Mutating a minibinder against a GntR family regulatory protein

The target is a GntR family regulatory protein from Kibdelosporangium aridum, or possibly one domain of it.

Target sequence: MVLPRALYERVADDLAARITFGDIPPGTWLPGERDLAREYAVSPQTVHKAVGLLFEWRLVRTVRTKGALVLSLHE

Starting binder sequence: MSAEERLSRRVREKMVELFVRLYGSGELSEDEAFSVVYGHLEAYARSRSPERARVIRAARDEVERELVRLVAELQ

This is the structural model for those sequences.
């Protein structure tokens, strides 16, 4: 069953697919949120919310002052 | 195995791994975890050629069957 998805959820889904399928490898950093906002043509606030979902889904770990570290699904 | 079969297997494996992380950990309800998995699958399909997208979307039925079985086993 599929629920409607907000803009930030769709951005999160796209980033997560890139992580899950290896386009953004584990052990690397996500691009900065301003760079992602430009890439996706959305506000920085939208990207910030999207990265928050990646954290909740345990696809990234946030490191203050450094960014979001991409994690492996295998932990 | 054919390129299509390899892609289908990869999609199935990754979506099952993601579901286990999200639902099996207790972080998300069944409906929430299904929604996230299907969102990721669709995002991946949209990022590929039409031929690959067809294979990815066709794998959805196999993914669904596997996930339903996992939910039944976890209950």
């Amino acid at each position: 069953m599929v629920l409607p998805r907000a803009l930030y959820e769709r951005v999160a889904d796209d980033l997560a697919a890139r992580i899950t399928f290896g386009d953004i490898p584990p052990g690397t950093w996500l691009p900065g949120e301003r760079d992602l906002a430009r890439e996706y043509a959305v506000s920085p606030q939208t990207v910030h919310k999207a990265v928050g979902l990646l954290f909740e889904w345990r696809l990234v770990r946030t490191v203050r002052t450094k960014g979001a570290l991409v994690l492996s699904l295998h932990e | 195995m054919s390129a299509e079969e390899r892609l289908s297997r990869r999609v199935r494996e990754k979506m099952v791994e993601l579901f286990v992380r999200l639902y099996g950990s207790g972080e998300l309800s069944e409906d929430e975890a299904f929604s996230v998995v299907y969102g990721h699958l669709e995002a991946y399909a949209r990022s590929r050629s039409p031929e690959r997208a067809r294979v990815i979307r066709a794998a959805r039925d196999e993914v669904e069957r596997e996930l339903v079985r996992l939910v039944a086993e976890l209950q």

Every structure and outcome here comes from computation, and none from a measurement of binding.

Q: Where does a binder with L to D at position 18 stand relative to the starting design?

A: Behind it, in predicted binding. The mutation puts a negative charge in place of a hydrophobic side chain on helix 1. Neither version is placed reliably on the target, so contacts cannot explain the drop. The starting design remains the incumbent, the best design so far.

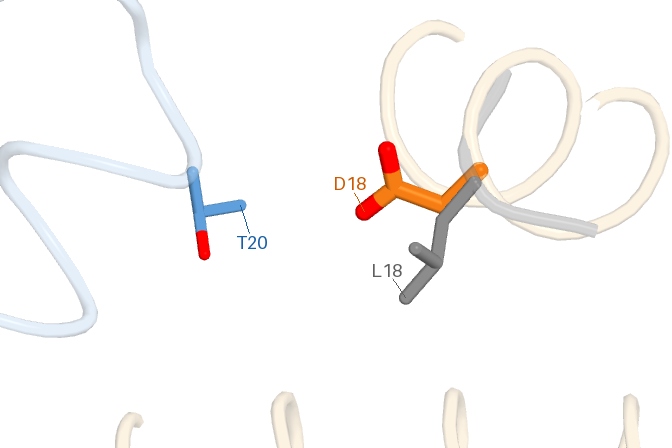
L to D at position 18 near target T20, with the old binder laid onto the new pose, the old side chain gray, the new one orange and the target's residue blue. Only one of the repeated predictions is pictured each time, with dashes for its possible hydrogen bonds; only those that persist from model to model count as bonds in the text.

Q: Does L to V at position 28 affect predicted binding?

A: It doesn't appear to. The smaller valine sits in a binder loop and makes no consistent contact with the target. The incumbent stays.

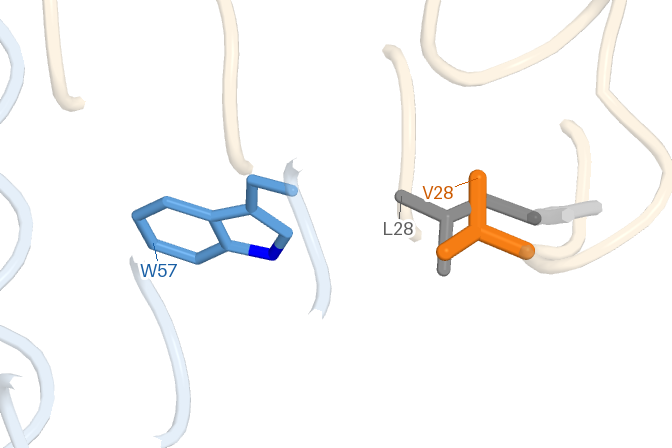
L to V at position 28, with target W57.

Q: Were the binder to carry H to R at position 40, how would it fare?

A: Likely better than the incumbent. Where the starting design has no dependable placement, the mutant sets R40, on helix 2, against target A16, T20 and L59, with a hydrogen bond to T20. Arginine's long stem can cover nonpolar surface while its tip donates hydrogen bonds, which plausibly suits this patch. This mutant becomes the incumbent.

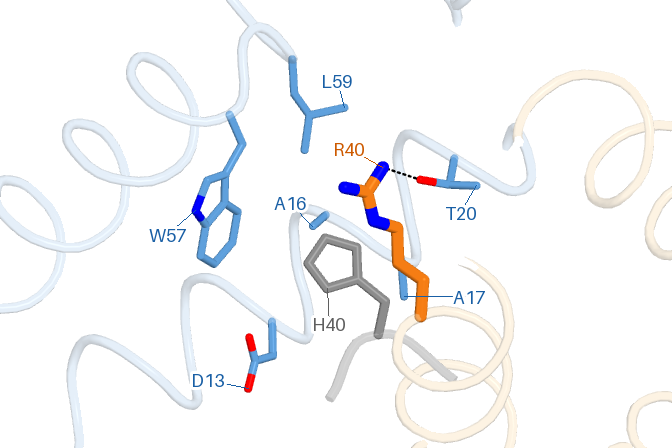
H to R at position 40, with target D13, A16, A17, T20, W57 and L59.

Q: Is the mutant with L to R at position 41 predicted to bind more strongly?

A: No, it is predicted to bind far more weakly. Binder L41, on helix 2, rests against target F21, and with arginine there the binder can no longer be placed with confidence. The phenyl ring probably favors a compact hydrophobic partner over a long, charged one. Leucine stays.

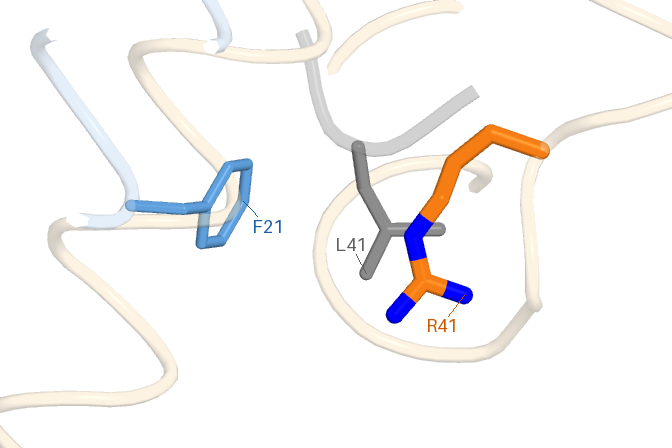
L to R at position 41 near target F21, with the mutant laid onto the earlier design's pose.

Q: Where does L to F at position 28 leave the binder relative to the incumbent?

A: About level in predicted binding. Neither side chain keeps up a contact with the target, which may be why this loop position accepts a larger residue as readily as a smaller one. The mutation is not kept.

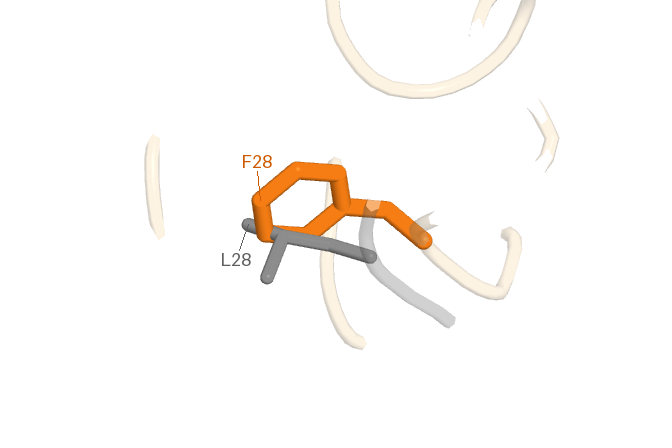
L to F at position 28, with no target residue close enough to draw.

Q: Do M to A at position 15 and R to I at position 40 together affect predicted binding?

A: They seem to: computed binding improves greatly. Binder M15, on helix 1, touches target F21, while the short alanine has no lasting contact. At position 40, isoleucine gives up target T20 and L59, keeps A16 and picks up A17 and W57, a nonpolar set well suited to a branched hydrocarbon.

The interface also shifts elsewhere. Binder K14 and L18 now meet target T20, and the backbone of binder R21 hydrogen bonds to target R58, while binder Y44 loses target A17 and D23. Shortening both side chains may let helix 1 settle differently, but neither mutation can be credited alone. Both are carried forward in the new incumbent.

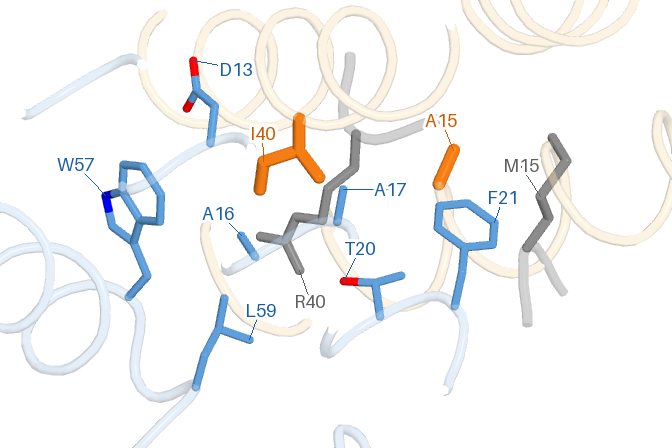
R to I at position 40 and M to A at position 15, with target D13, A16, A17, T20, F21, W57 and L59.

Q: With V to Y at position 36 and Y to V at position 38, how would the binder fare?

A: Likely far worse than the incumbent. Both positions lie on helix 2. The new Y36 still touches target W57, but V38 loses the tyrosine's contact with target V2, and binder L18 comes away from target L73. Too much bulk at 36, too little reach at 38, or both could be responsible. Neither mutation is kept.

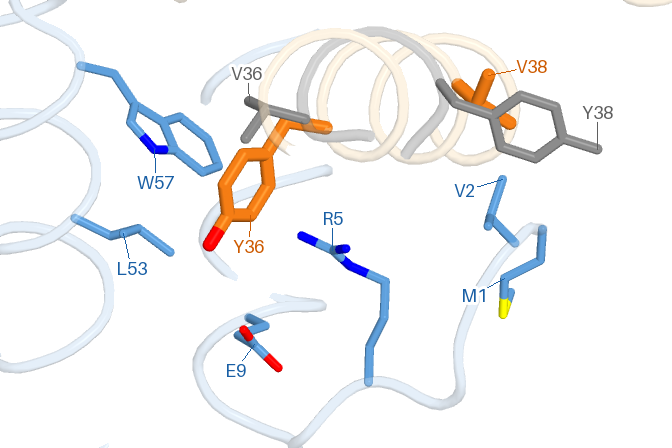
V to Y at position 36 and Y to V at position 38, with target M1, V2, R5, E9, L53 and W57.

Q: Is Y to F at position 44 predicted to strengthen binding?

A: No, the prediction is comparable. Either ring on helix 2 lies against target F21, suggesting that the tyrosine's hydroxyl adds little. The incumbent keeps Y44.

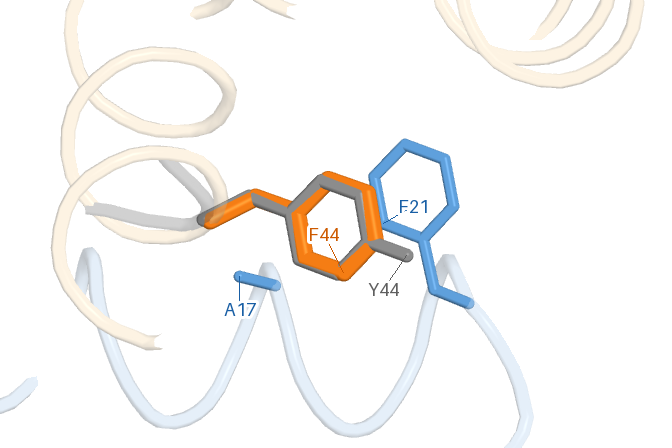
Y to F at position 44, with target A17 and F21.

Q: Where does the mutant with V to I at position 36 stand?

A: Level with the incumbent in modelled binding. Isoleucine preserves valine's contact with target W57, so there seems to be room for one more carbon but no reward for it. Valine stays.

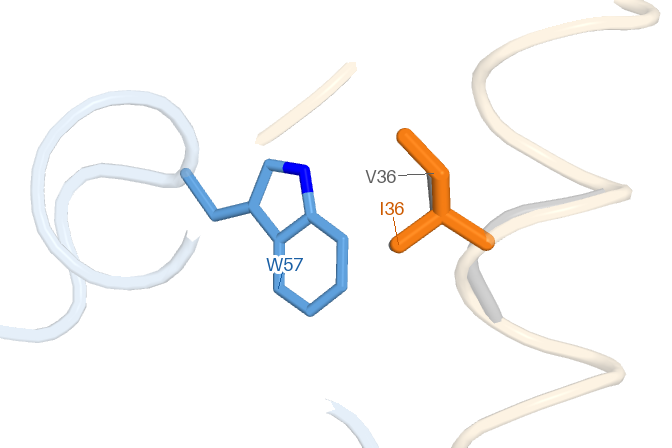
V to I at position 36, with target W57.

Q: Do E to A at position 17 and R to Y at position 48 change expected binding?

A: They seem to: predicted binding weakens. Binder E17, on helix 1, reaches target L73 and H74, whereas alanine reaches only L73. Binder R48, in a loop, forms a salt bridge with target D23, and the uncharged tyrosine finds no steady partner. Either loss could explain the drop, and the incumbent is unchanged.

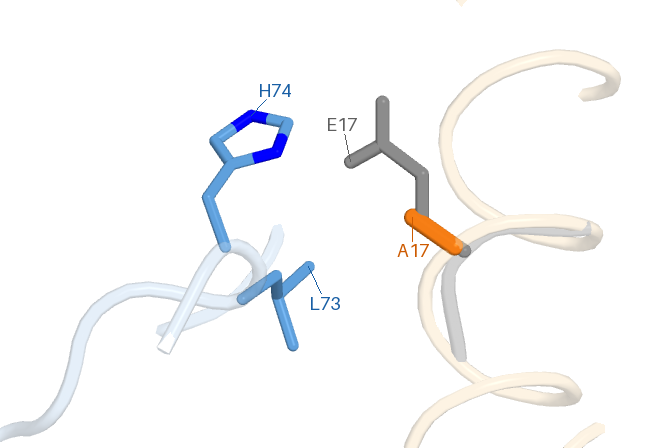
E to A at position 17, with target L73 and H74.

Q: Were the binder to carry I to M at position 40 and L to W at position 41, how would it do?

A: Likely far worse. Methionine keeps target A16 and A17 but trades W57 for F21, while tryptophan loses the leucine's hold on target F21. On helix 1, binder R10 no longer leans on target F21, and binder L18 leaves target T20 and L73.

New links appear, including a salt bridge from binder E27 to target R58 and a hydrogen bond from binder S35 to target R5. They evidently do not make up for the disturbed hydrophobic contacts. The effects of the two mutations cannot be separated, and both are dropped.

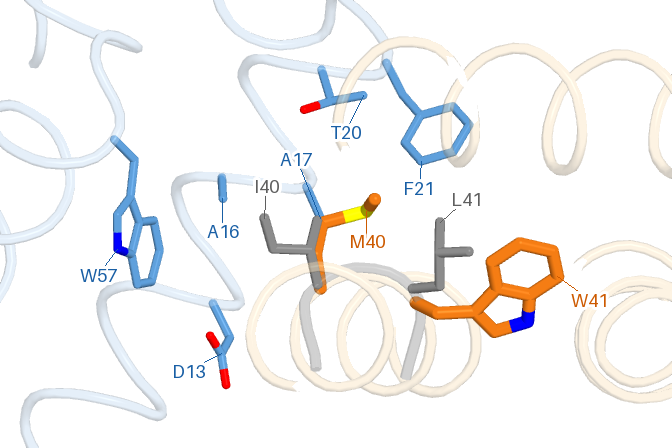
I to M at position 40 and L to W at position 41, with target D13, A16, A17, T20, F21 and W57.

Q: Is the mutant with R to E at position 21 and Y to W at position 38 predicted to bind more strongly?

A: No, its computed binding is weaker. Binder R21, on helix 1, lies along target R58 and L73 and hydrogen bonds to the target backbone at R58, S72 and L73. Glutamate removes the closeness of like charges at target R58, but it cannot donate those bonds and only grazes target W57, R58 and L73. Meanwhile, binder W38 loses the contact with target V2, and binder E17 loses target H74. Either mutation may be the cause, and neither is kept.

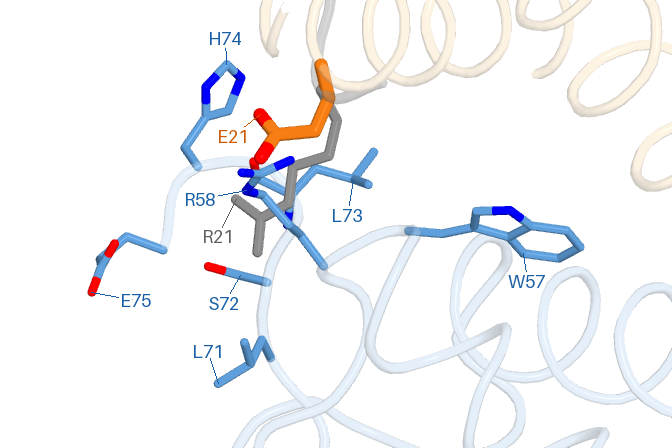
R to E at position 21, with target W57, R58 and L71 through E75.

Q: Where does L to Y at position 18 put the binder relative to the incumbent?

A: Far behind in predicted binding. Leucine sits against target T20 and L73. Tyrosine keeps L73, exchanges T20 for target L59 and hydrogen bonds to the backbone of target W57. Binder E27 gains a salt bridge to target R58, but the backbone of binder R21 loses its bond to that residue, and binder I40 loses target W57. The larger ring probably displaces its neighbors, so that new polar bonds come at too high a price. Leucine stays.

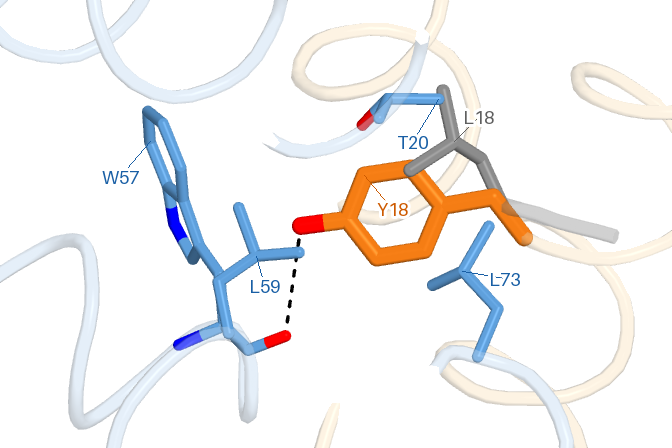
L to Y at position 18, with target T20, W57, L59 and L73.

Q: Do V to R at position 11 and R to M at position 21 affect modelled binding?

A: They seem to: predicted binding falls sharply. On helix 1, R11 touches target F21 as valine does. M21 still lies against target R58 and L73, but all of the arginine's hydrogen bonds are gone. Binder R10 also loses target F21 and binder E17 loses target L73, although the salt bridge from binder E27 to target R58 appears again. The missing hydrogen bonds are a plausible cause, but so is the new charge beside target F21. The incumbent stands.

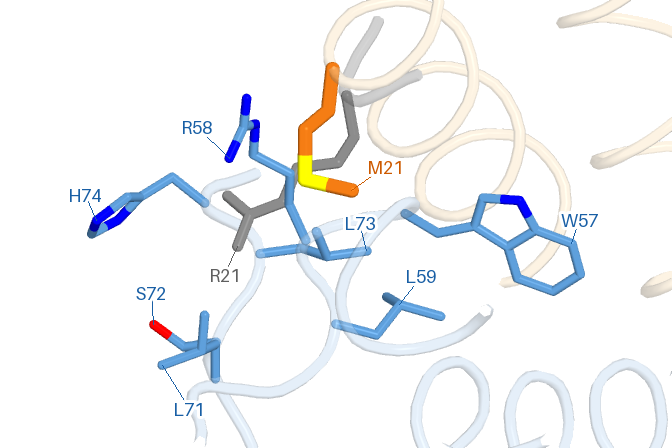
R to M at position 21, with target W57 through L59 and L71 through H74.

Q: How would the binder fare with K to F at position 14?

A: Likely far worse than the incumbent. Binder K14, on helix 1, lies across target T20 and F21. Phenylalanine keeps both and adds target L73, yet binder V11 loses target F21, binder L18 loses target T20, and binder R10 moves its hydrogen bond from the target backbone at F21 to T20. A rigid ring may crowd a spot where flexible lysine fits. Lysine stays.

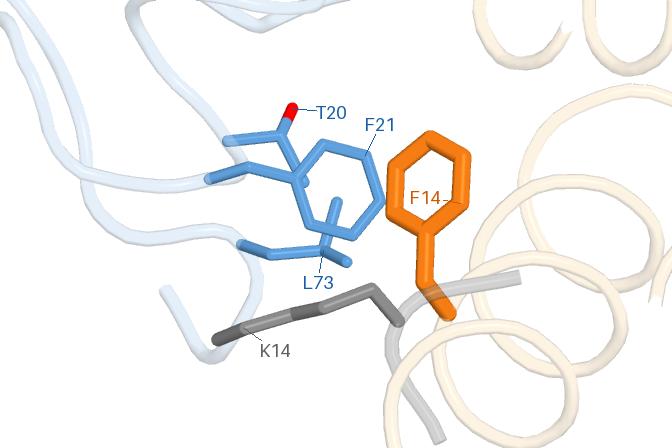
K to F at position 14, with target T20, F21 and L73.

Q: Are L to F at position 18 and E to N at position 42 predicted to strengthen binding?

A: No, binding is expected to be much weaker. F18 touches target W57, L59 and L73 but lacks the leucine's contact with T20. Binder I40 again loses target W57, and binder E17 loses target H74. Position 42, on helix 2, has no regular target partner in either form. The resemblance to the Y18 mutant points to the ring, though an effect of N42 cannot be excluded. Neither is kept.

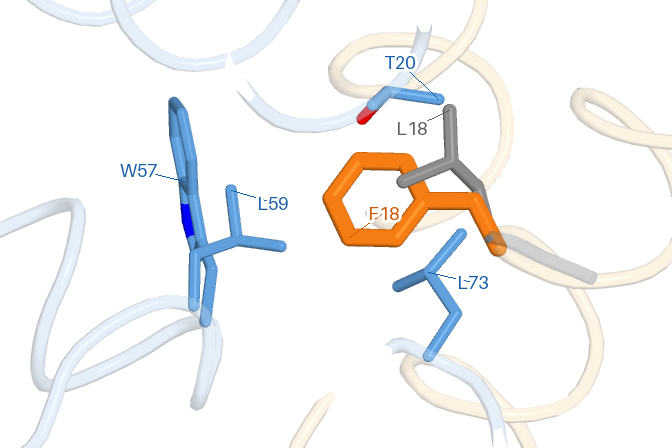
L to F at position 18, with target T20, W57, L59 and L73.

Q: Where does the mutant with Y to H at position 44 stand?

A: About level with the incumbent in predicted binding. Histidine keeps the contact with target F21. Binder A43 gains target D14, while binder R10 stops resting against target F21. As with phenylalanine, another flat ring seems to serve about equally well, and Y44 stays.

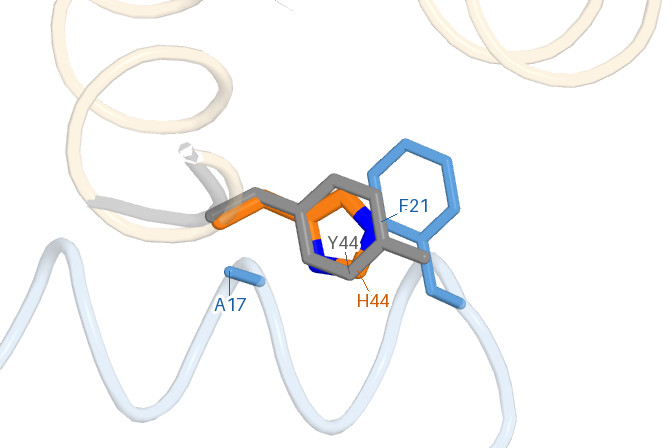
Y to H at position 44, with target A17 and F21.

The best design overall is the mutant that introduces M to A at position 15 and R to I at position 40, a position that starts as histidine. It has a confidently modelled interface and is predicted to bind far better than the starting design.

Final binder sequence: MSAEERLSRRVREKAVELFVRLYGSGELSEDEAFSVVYGILEAYARSRSPERARVIRAARDEVERELVRLVAELQ

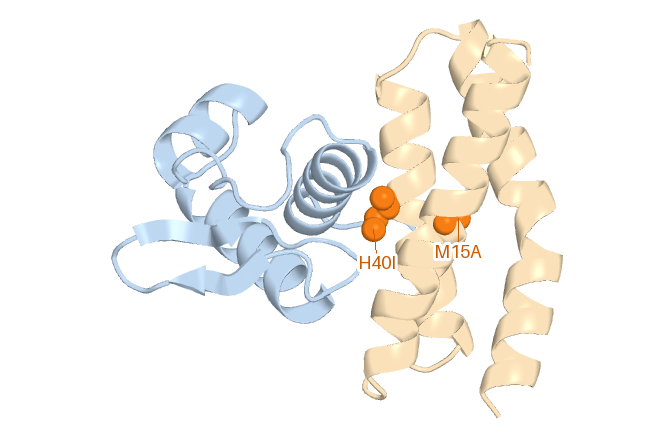
The final complex, with the target pale blue, the binder pale orange and the changed binder side chains, A15 and I40, as orange spheres.

The predictions favor a binder that covers target A16, A17, T20, F21, W57 and L73 with medium-sized aliphatic side chains. Binder I40 meets target A16, A17 and W57, and is favored in combination with a small alanine at binder position 15. Binder L18 spans target T20 and L73, binder V11 and L41 meet target F21, and binder L22 and V36 meet target W57.

Around these, the favored design uses long, flexible, charged residues. Binder K14 lies over target T20 and F21, and binder R10 and R21 hydrogen bond to the target backbone. Binder E17 reaches target L73 and H74, and binder R48 pairs with target D23. The evidence for positions 17, 21 and 48, as for binder Y38 against target V2, comes only from paired mutations, and R10 is never varied.

The predictions tolerate valine or isoleucine at binder position 36, tyrosine, phenylalanine or histidine at 44, and different hydrophobic residues at 28. They disfavor aspartate at 18, arginine at 41, and aromatic rings at 14 or 18. Above all, they favor preserving the existing fit, since mutants that gain a hydrogen bond or salt bridge while dislodging these contacts come out well behind.